Side-chain replacements in a minibinder against aspartate 1-decarboxylase

Target, aspartate 1-decarboxylase from Hyphomicrobiales: MEKYVSAKLHGMRVTGARLDYHGSITIDGDICREVGLKPLEFVEIWNKMSGARIATYVLYGEPGSRCCVLNGAAARTCQEGDEVIIAGSTLCEVDDVIATKPKVLIFGPGNAVIDRVVYDVFRRPDGSLDMAVHSEQTGLESYGFPSSLKAAADAA

Starting binder, 90 residues: SEREAARERYERFLRFLKEHGGIFTFHEIIYDLAEIIRDLDEEEQREFVREFAAFLKRNLPDFPFFPAASDEEFVRLLEEEIFKQIEAMR

Predicted structure:
């Protein structure tokens, strides 16, 4: 068993900070359901503005609000408007990751979802592990590295 | 100005990557850089991409899992991915 990313919210903007509440992060419930984050699930949070890294648990916020509110001690690490990366993880076997294909949501201004991405961990014909990153809304593909860089490396 | 704002965001992004680059796939890095520079003119965009290619080579040498045949090829391939992403954002 190893720890694997189970869900990721890349580039979400903090919409509020509440010091007078229990330590947690409140995230739009529809976003959580789409990406597969469950109530009270622990997540790691990286703040792209401050460099701070924390862990706390998820509370569902109002569906459709696009909220991302850090509560309690977590609120001391942020300001409204900060961009964060939020990752859920699970302990599992790699075959579980291959089967479930973790989801990533990419956010733009106003916490609009601008792309939906899947981490596609798979085995090559020789049995070695590899990964593709599939964009739902673009043709952009990456296999842990860009397909163009992979082709160049293979030719070398 | 747009260029000055992009420069500030870019420098912050580089500092974050030096400290936390291990949490990114290359795809996510492409998104972040593209968003920073998407509103600049193409010449400015190419300038940022060349600087970024040099940064990756110097500070995150393992980030592309396989090396390109040359530094110029790496820059060209990175530009292709960034411009594809910028077009997708339109």
């Amino acid at each position: 068993m190893e720890k694997y990313v189970s869900a990721k919210l890349h580039g979400m903007r903090v919409t509020g900070a509440r010091l007078d509440y229990h330590g947690s992060i409140t995230i739009d419930g529809d976003i959580c359901r789409e990406v597969g984050l469950k109530p009270l699930e622990f997540v790691e949070i990286w703040n792209k503005m401050s460099g701070a890294r924390i862990a706390t648990y998820v509370l569902y916020g109002e569906p459709g609000s696009r909220c991302c509110v850090l509560n309690g001690a977590a609120a001391r690490t942020c300001q409204e408007g900060d961009e964060v990366i939020i990752a859920g993880s699970t302990l599992c076997e790699v075959d579980d990751v291959i089967a479930t294909k973790p989801k990533v949501l990419i956010f733009g201004p106003g916490n609009a979802v601008i792309d939906r991405v899947v981490y596609d961990v798979f085995r090559r014909p020789d049995g070695s592990l590899d990964m593709a990153v599939h964009s739902e809304q673009t043709g952009l593909e990456s296999y842990g590295f860009p397909s163009s860089l992979k082709a160049a490396a293979d030719a070398a | 100005s747009e260029r000055e704002a992009a420069r500030e965001r870019y420098e912050r992004f580089l500092r974050f990557l030096k400290e936390h680059g291990g949490i990114f796939t290359f795809h996510e890095i492409i998104y972040d850089l593209a968003e920073i520079i998407r509103d600049l003119d193409e010449e400015e965009q190419r300038e940022f991409v060349r600087e970024f290619a040099a940064f990756l080579k110097r500070n995150l040498p393992d980030f592309p899992f396989f090396p390109a045949a040359s530094d110029e090829e790496f820059v060209r391939l990175l530009e292709e991915e960034i411009f594809k992403q910028i077009e997708a954002m339109r």

The site lay mainly on the target's strands, combining the polar K8, H10 and R13 with hydrophobic surfaces around W46, I85, I106 and V133, flanked by loop residues such as K48 and T138. The binder met it with helices 1, 2 and 4 and the loop between the first two. Every structure and binding outcome here was computed, not measured. Each step was compared with the working design, the best up to that point. Replaced residues are always the binder's, and the partners they touch are the target's.

Step 1 was E28->R + E81->K. In helix 2, E28 formed a salt bridge with target K8, hydrogen-bonded to Y119 and lay against H10, while E81 in helix 4 touched L140 and hydrogen-bonded to S148. The pair was predicted to weaken binding greatly. No reliable complex emerged, plausibly because arginine brought positive charge toward K8, although either reversal could have contributed.

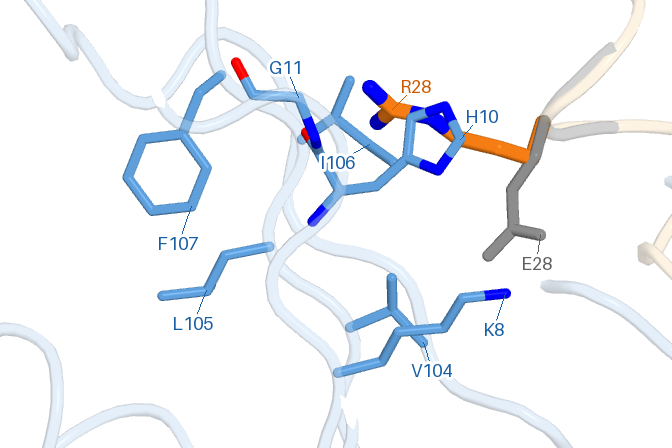
E28->R laid onto the earlier pose near target K8, H10 and I106, with the old side chain gray, the new one orange and target residues blue. Dashes in these pictures mark polar contacts in a single prediction; the description keeps to bonds found in a majority of the models.

Step 2, E28->I + L77->P, changed the same glutamate and a helix 4 leucine resting on target S148 and L149. This variant was predicted to bind worse. I28 retained only H10, and P77 had no lasting partner. Branched isoleucine may have suited the polar site poorly, and proline may have disturbed the helix.

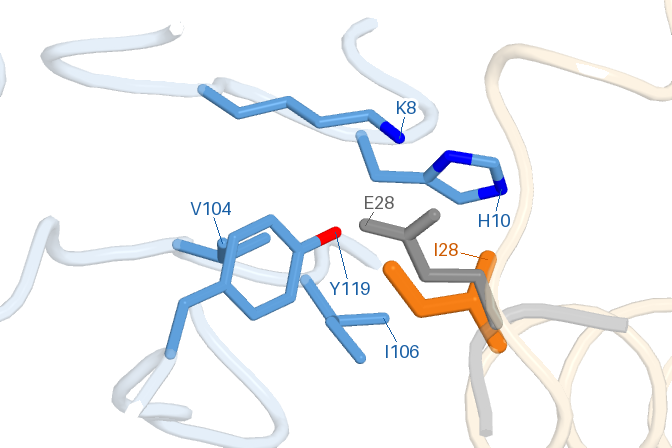
E28->I beside target K8, H10 and Y119.

Step 3 made R12->S + D32->N. R12 in helix 1 lay on target M49, and D32 in helix 2 hydrogen-bonded to H10 and paired with K48. Binding was predicted to be much weaker, and the binder's placement became uncertain. Asparagine has aspartate's shape without its charge, so losing the K48 salt bridge was a likely cause, though not an isolated one.

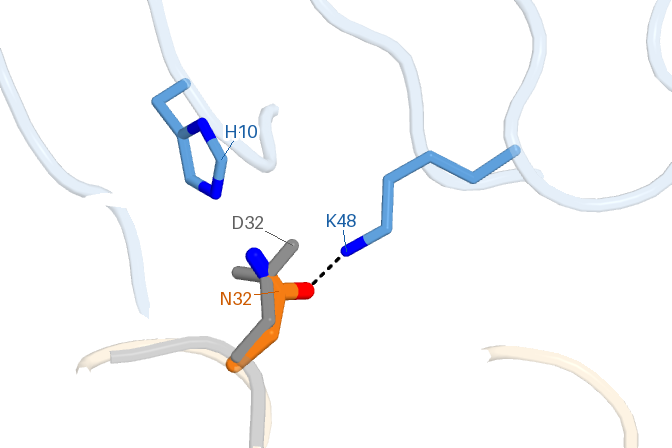
D32->N with target H10 and K48.

Step 4 combined F16->Y + E35->R. F16 in helix 1 nestled among target W46, K48, G51 and I85, while E35 in helix 2 paired with R13 close to the like-charged E83. The replacements were predicted to impair binding severely, leaving no dependable model of the complex. The tyrosine hydroxyl may have been hard to accommodate, and arginine would have faced the positive R13.

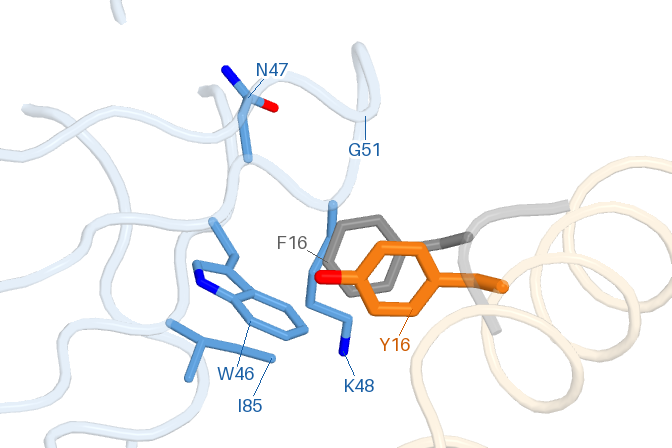
F16->Y among target W46, K48, G51 and I85.

Step 5, E28->K + Q85->F, altered the partner of target K8 and a helix 4 glutamine that grazed T138. The design was predicted to bind far worse. No settled pose was found, consistent with repulsion between the new lysine and K8, although the phenylalanine's share was unknown.

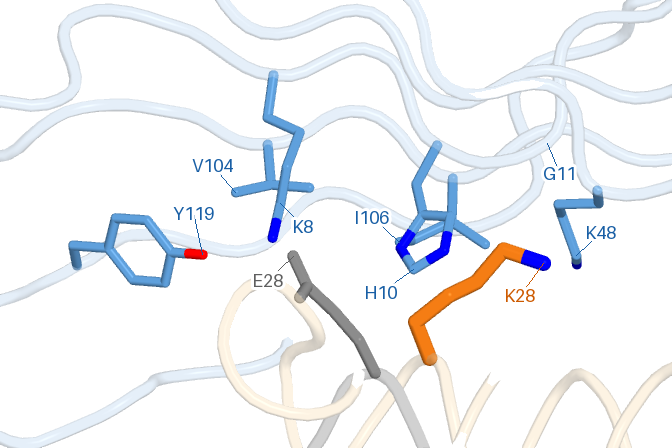
E28->K near target K8, H10 and Y119.

Step 6 was F26->L + E28->R. F26 in helix 2 rested on target P146, and E28 held its salt bridge to K8. A large loss of binding was predicted, again without a trustworthy pose. Positive charge at position 28 had now accompanied this result alongside different second replacements, which made it the likelier cause.

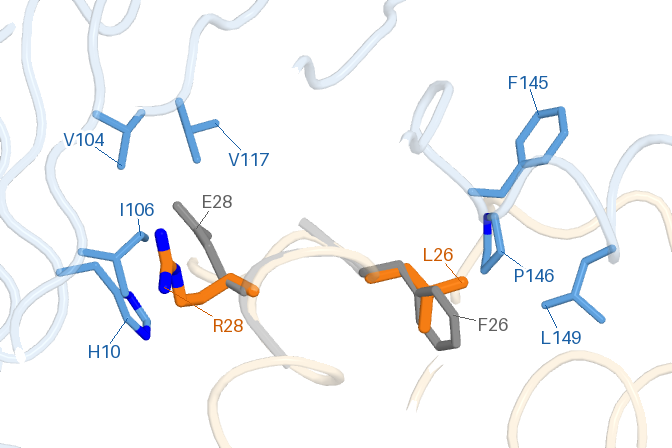
F26->L + E28->R laid onto the earlier pose near target H10, I106 and P146.

In step 7, E35->D + F66->Y shortened the partner of target R13 and changed a loop residue with no stable target contact. Predicted binding was essentially unchanged, and the starting design was kept. The pose shifted, D35 lost the salt bridge while staying near E83, and Y66 brushed Y143. The bridge to R13 therefore seemed dispensable.

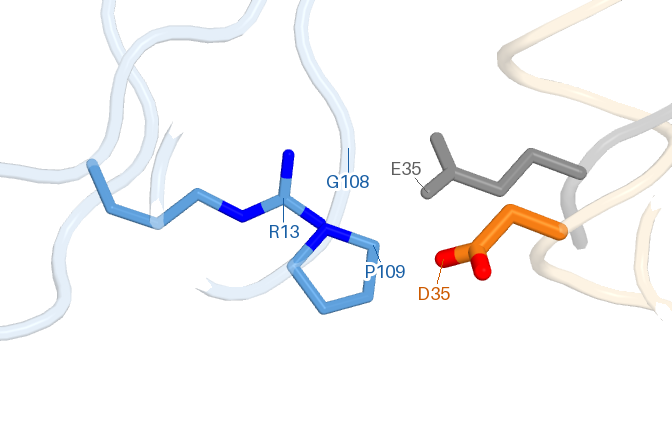
E35->D near target R13, G108 and P109.

Step 8 introduced E28->F + Y31->N. Besides the polar contacts of E28, this involved Y31 in helix 2, which lay on target I106 and hydrogen-bonded to D115. The pair was predicted to weaken binding sharply. The complex could not be placed with confidence; a bulky ring may have crowded K8 and H10, while asparagine offered little cover for I106.

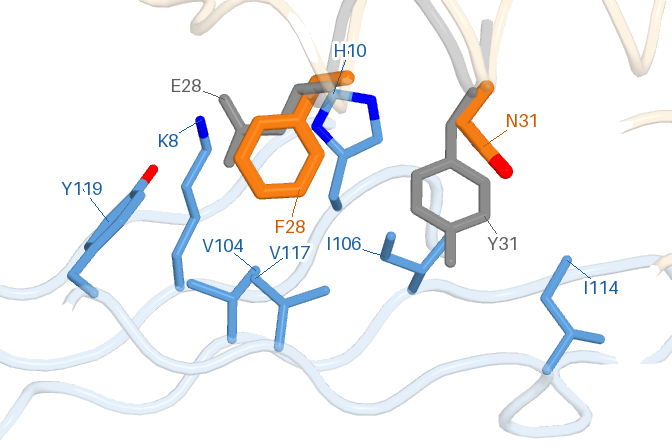
E28->F + Y31->N near target K8, H10, I106 and Y119.

Step 9 was F24->Y + Q85->Y. The loop residue F24 sat on target H10 and I85, and Q85 only skimmed T138. The variant was predicted to bind better and became the working design. Y24 kept the same partners, whereas Y85 hydrogen-bonded to D115 and lay against Q137 and T138. As the pose shifted, binder Y31 and K84 gained hydrogen bonds to the backbones of target F107 and T138, respectively. The contacts suggested that a large ring with a polar tip suited position 85, but neither replacement was tested alone.

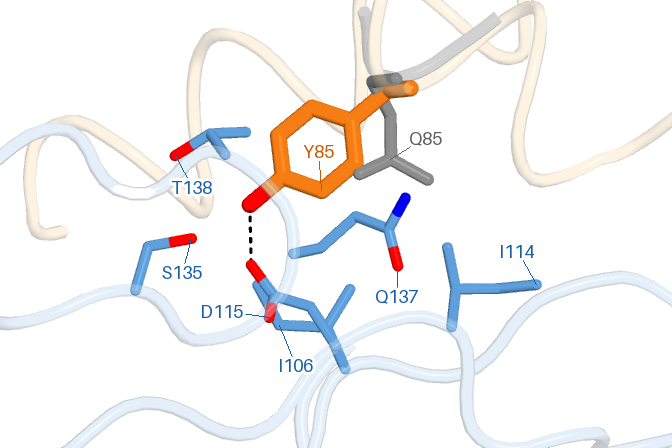
Q85->Y near target D115, Q137 and T138, with the old binder laid onto the new pose.

Step 10 made R12->L + E28->A. R12 touched target M49, and E28 now lay against I106 as well as K8, H10 and Y119. The pair was predicted to leave binding about the same and was not adopted. L12 kept M49 and A28 kept only H10, while binder H27 gained V117 and binder P64 gained Y143. The K8 salt bridge was thus apparently not essential here, and earlier losses may have owed more to the charge or bulk introduced.

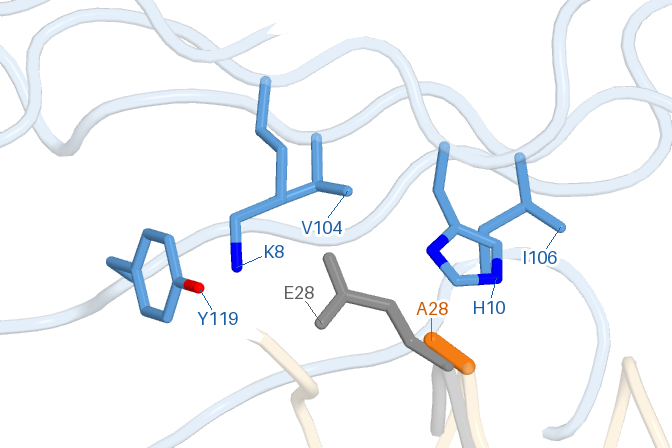
E28->A beside target K8, H10, I106 and Y119.

Step 11 was F16->Y + D32->Q. F16 contacted target W46, K48 and I85, and D32 bonded to H10 and K48. These replacements were predicted to impair binding greatly, and no credible pose remained. The added hydroxyl and the lost negative charge each echoed an earlier step, so either could have been responsible.

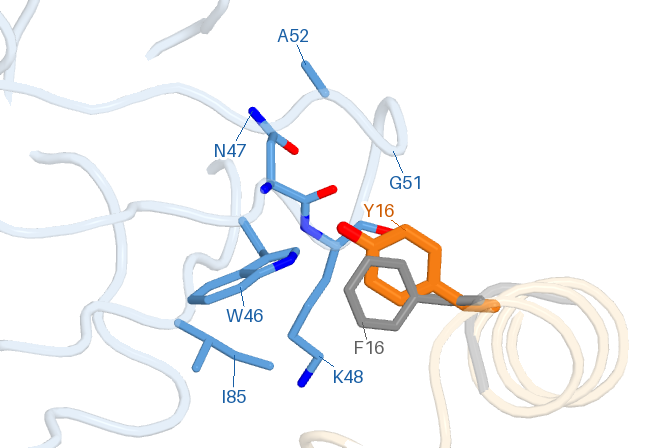
F16->Y laid onto the earlier pose near target W46, K48 and I85.

Step 12 paired E35->R + A88->P, changing the partner of target R13 and a helix 4 alanine against Q137. The result was predicted to bind worse. R35 formed a salt bridge with E83 and a hydrogen bond to the G11 backbone, but sat near the positive R13 and K48. P88 scarcely reached Q137, and binder K84 and Y85 lost contacts, suggesting that proline had distorted the end of the helix.

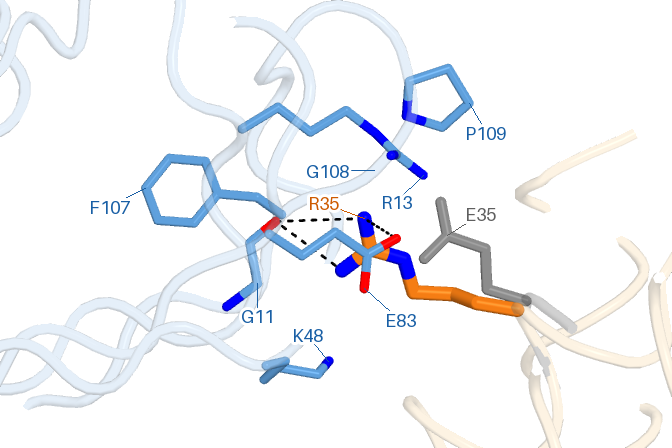
E35->R among target G11, R13, K48 and E83.

Step 13 was F16->Y + H27->S. F16 occupied the patch around target W46, while H27 in helix 2 lay on V133, S135 and L140 and hydrogen-bonded to the L140 backbone. Much weaker binding was predicted. Y16 only grazed W46, S27 made only glancing contacts, and binder I23 lost target I85. Tyrosine probably fitted poorly at position 16, and serine was probably too small to replace the histidine ring.

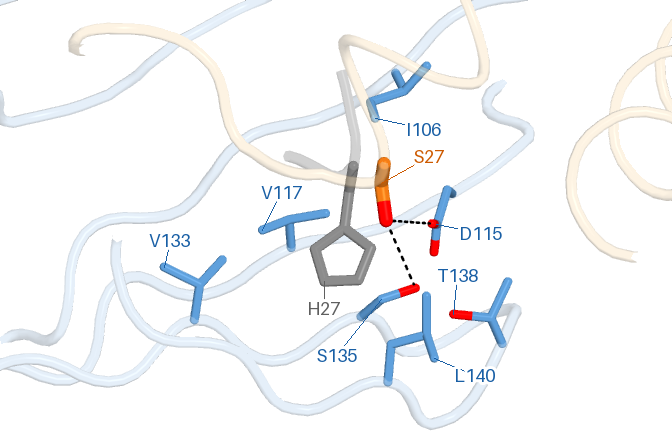
H27->S near target V117, V133, S135 and L140.

Step 14 made F66->V + A88->I. F66 lightly touched target L140, and A88 rested on Q137. The pair was predicted to strengthen binding and was carried forward. V66 settled against S142, I88 kept Q137, and binder E28 gained V104, although binder Y85 lost Q137. Compact valine and larger isoleucine may each have fitted the edge of the site more closely.

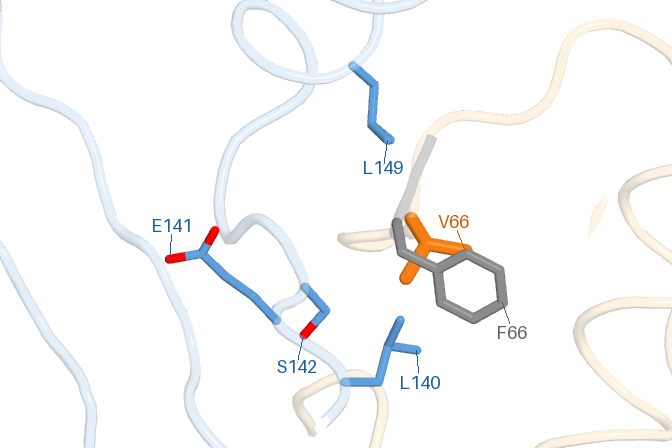
F66->V near target L140, E141 and S142.

Step 15, T25->N + P64->S, changed two loop residues. T25 lay on target Y119 and V133, and P64 brushed Y143, G144 and L149. The replacements were predicted to improve binding, and both entered the working design. N25 kept its partners and added a hydrogen bond to Y119, while S64 just reached Y143. The amide's new bond was a plausible reason, though a more flexible loop might also have helped.

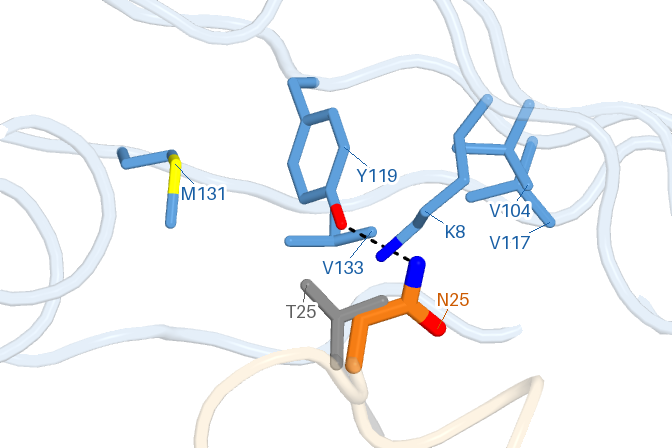
T25->N near target K8, Y119 and V133.

Step 16 was R12->K + F16->A, at the helix 1 residues covering target M49 and the patch of W46, K48 and I85. The variant was predicted to bind far worse. Neither new residue held a consistent contact. Removing the phenyl ring was the likelier cause, since position 12 had seemed to tolerate leucine.

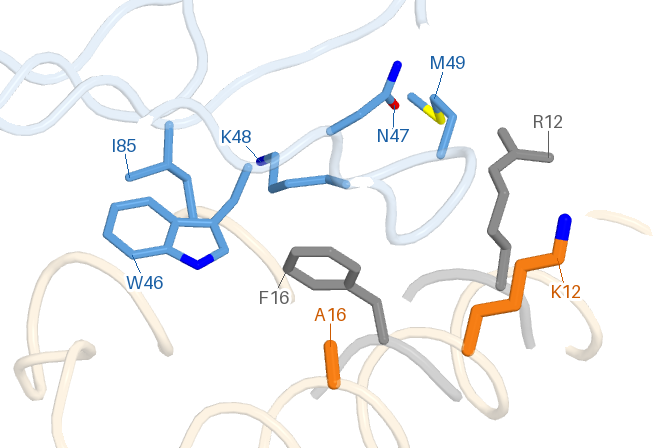
R12->K + F16->A near target W46, K48, M49 and I85.

Step 17 made Y24->F + E28->G. Y24 lay on target H10 and I85, and E28 paired with K8 and touched H10, V104 and I106. The pair was predicted to weaken binding markedly. F24 kept only I85, G28 made a backbone hydrogen bond to H10, and binder R9 and R12 lost their contacts, despite new hydrogen bonds from binder H20 and H27. Since alanine had seemed tolerable, glycine may have destabilized helix 2, though the lost Y24 hydroxyl could also have mattered.

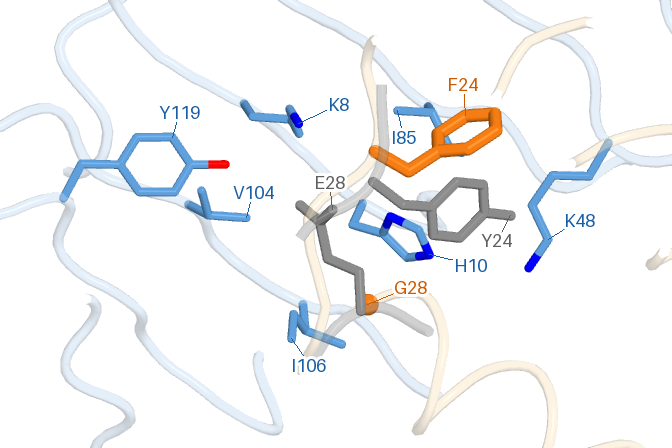
Y24->F + E28->G near target K8, H10, I85 and I106.

The best design was that of step 15, carrying F24->Y + T25->N + P64->S + F66->V + Q85->Y + A88->I. It was predicted to bind far better than the start, with a confidently modelled interface.

Final binder: SEREAARERYERFLRFLKEHGGIYNFHEIIYDLAEIIRDLDEEEQREFVREFAAFLKRNLPDFSFVPAASDEEFVRLLEEEIFKYIEIMR

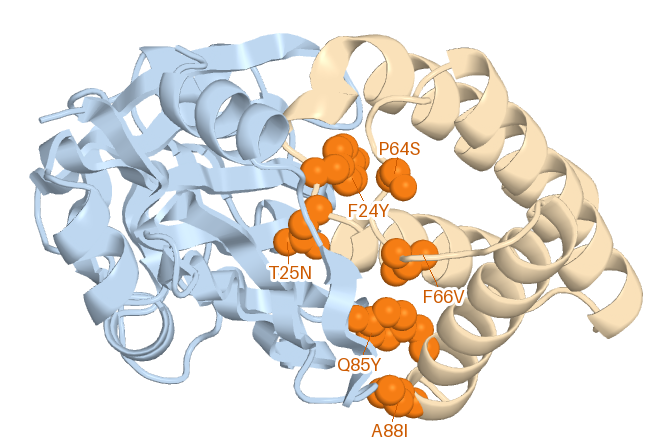
The final complex, with the target pale blue, the binder pale orange and side chains that differ from the start as orange spheres.

With the caveat that replacements were always paired, the predictions favored a phenylalanine at binder position 16 against target W46 and I85, histidine at 27 against V133 and L140, and tyrosine at 31 over I106. They favored negative charge toward the target's lysines, with aspartate at 32 for K48 and glutamate at 28 for K8, although alanine was tolerated at 28. Around this core they favored tyrosine at 24 on H10 and I85, asparagine at 25 for Y119, tyrosine at 85 for D115, serine at 64, and aliphatic side chains at 66 and 88. They disfavored positive, bulky or glycine residues at 28, neutral amides at 32, tyrosine or alanine at 16, arginine at 35, and proline in helix 4.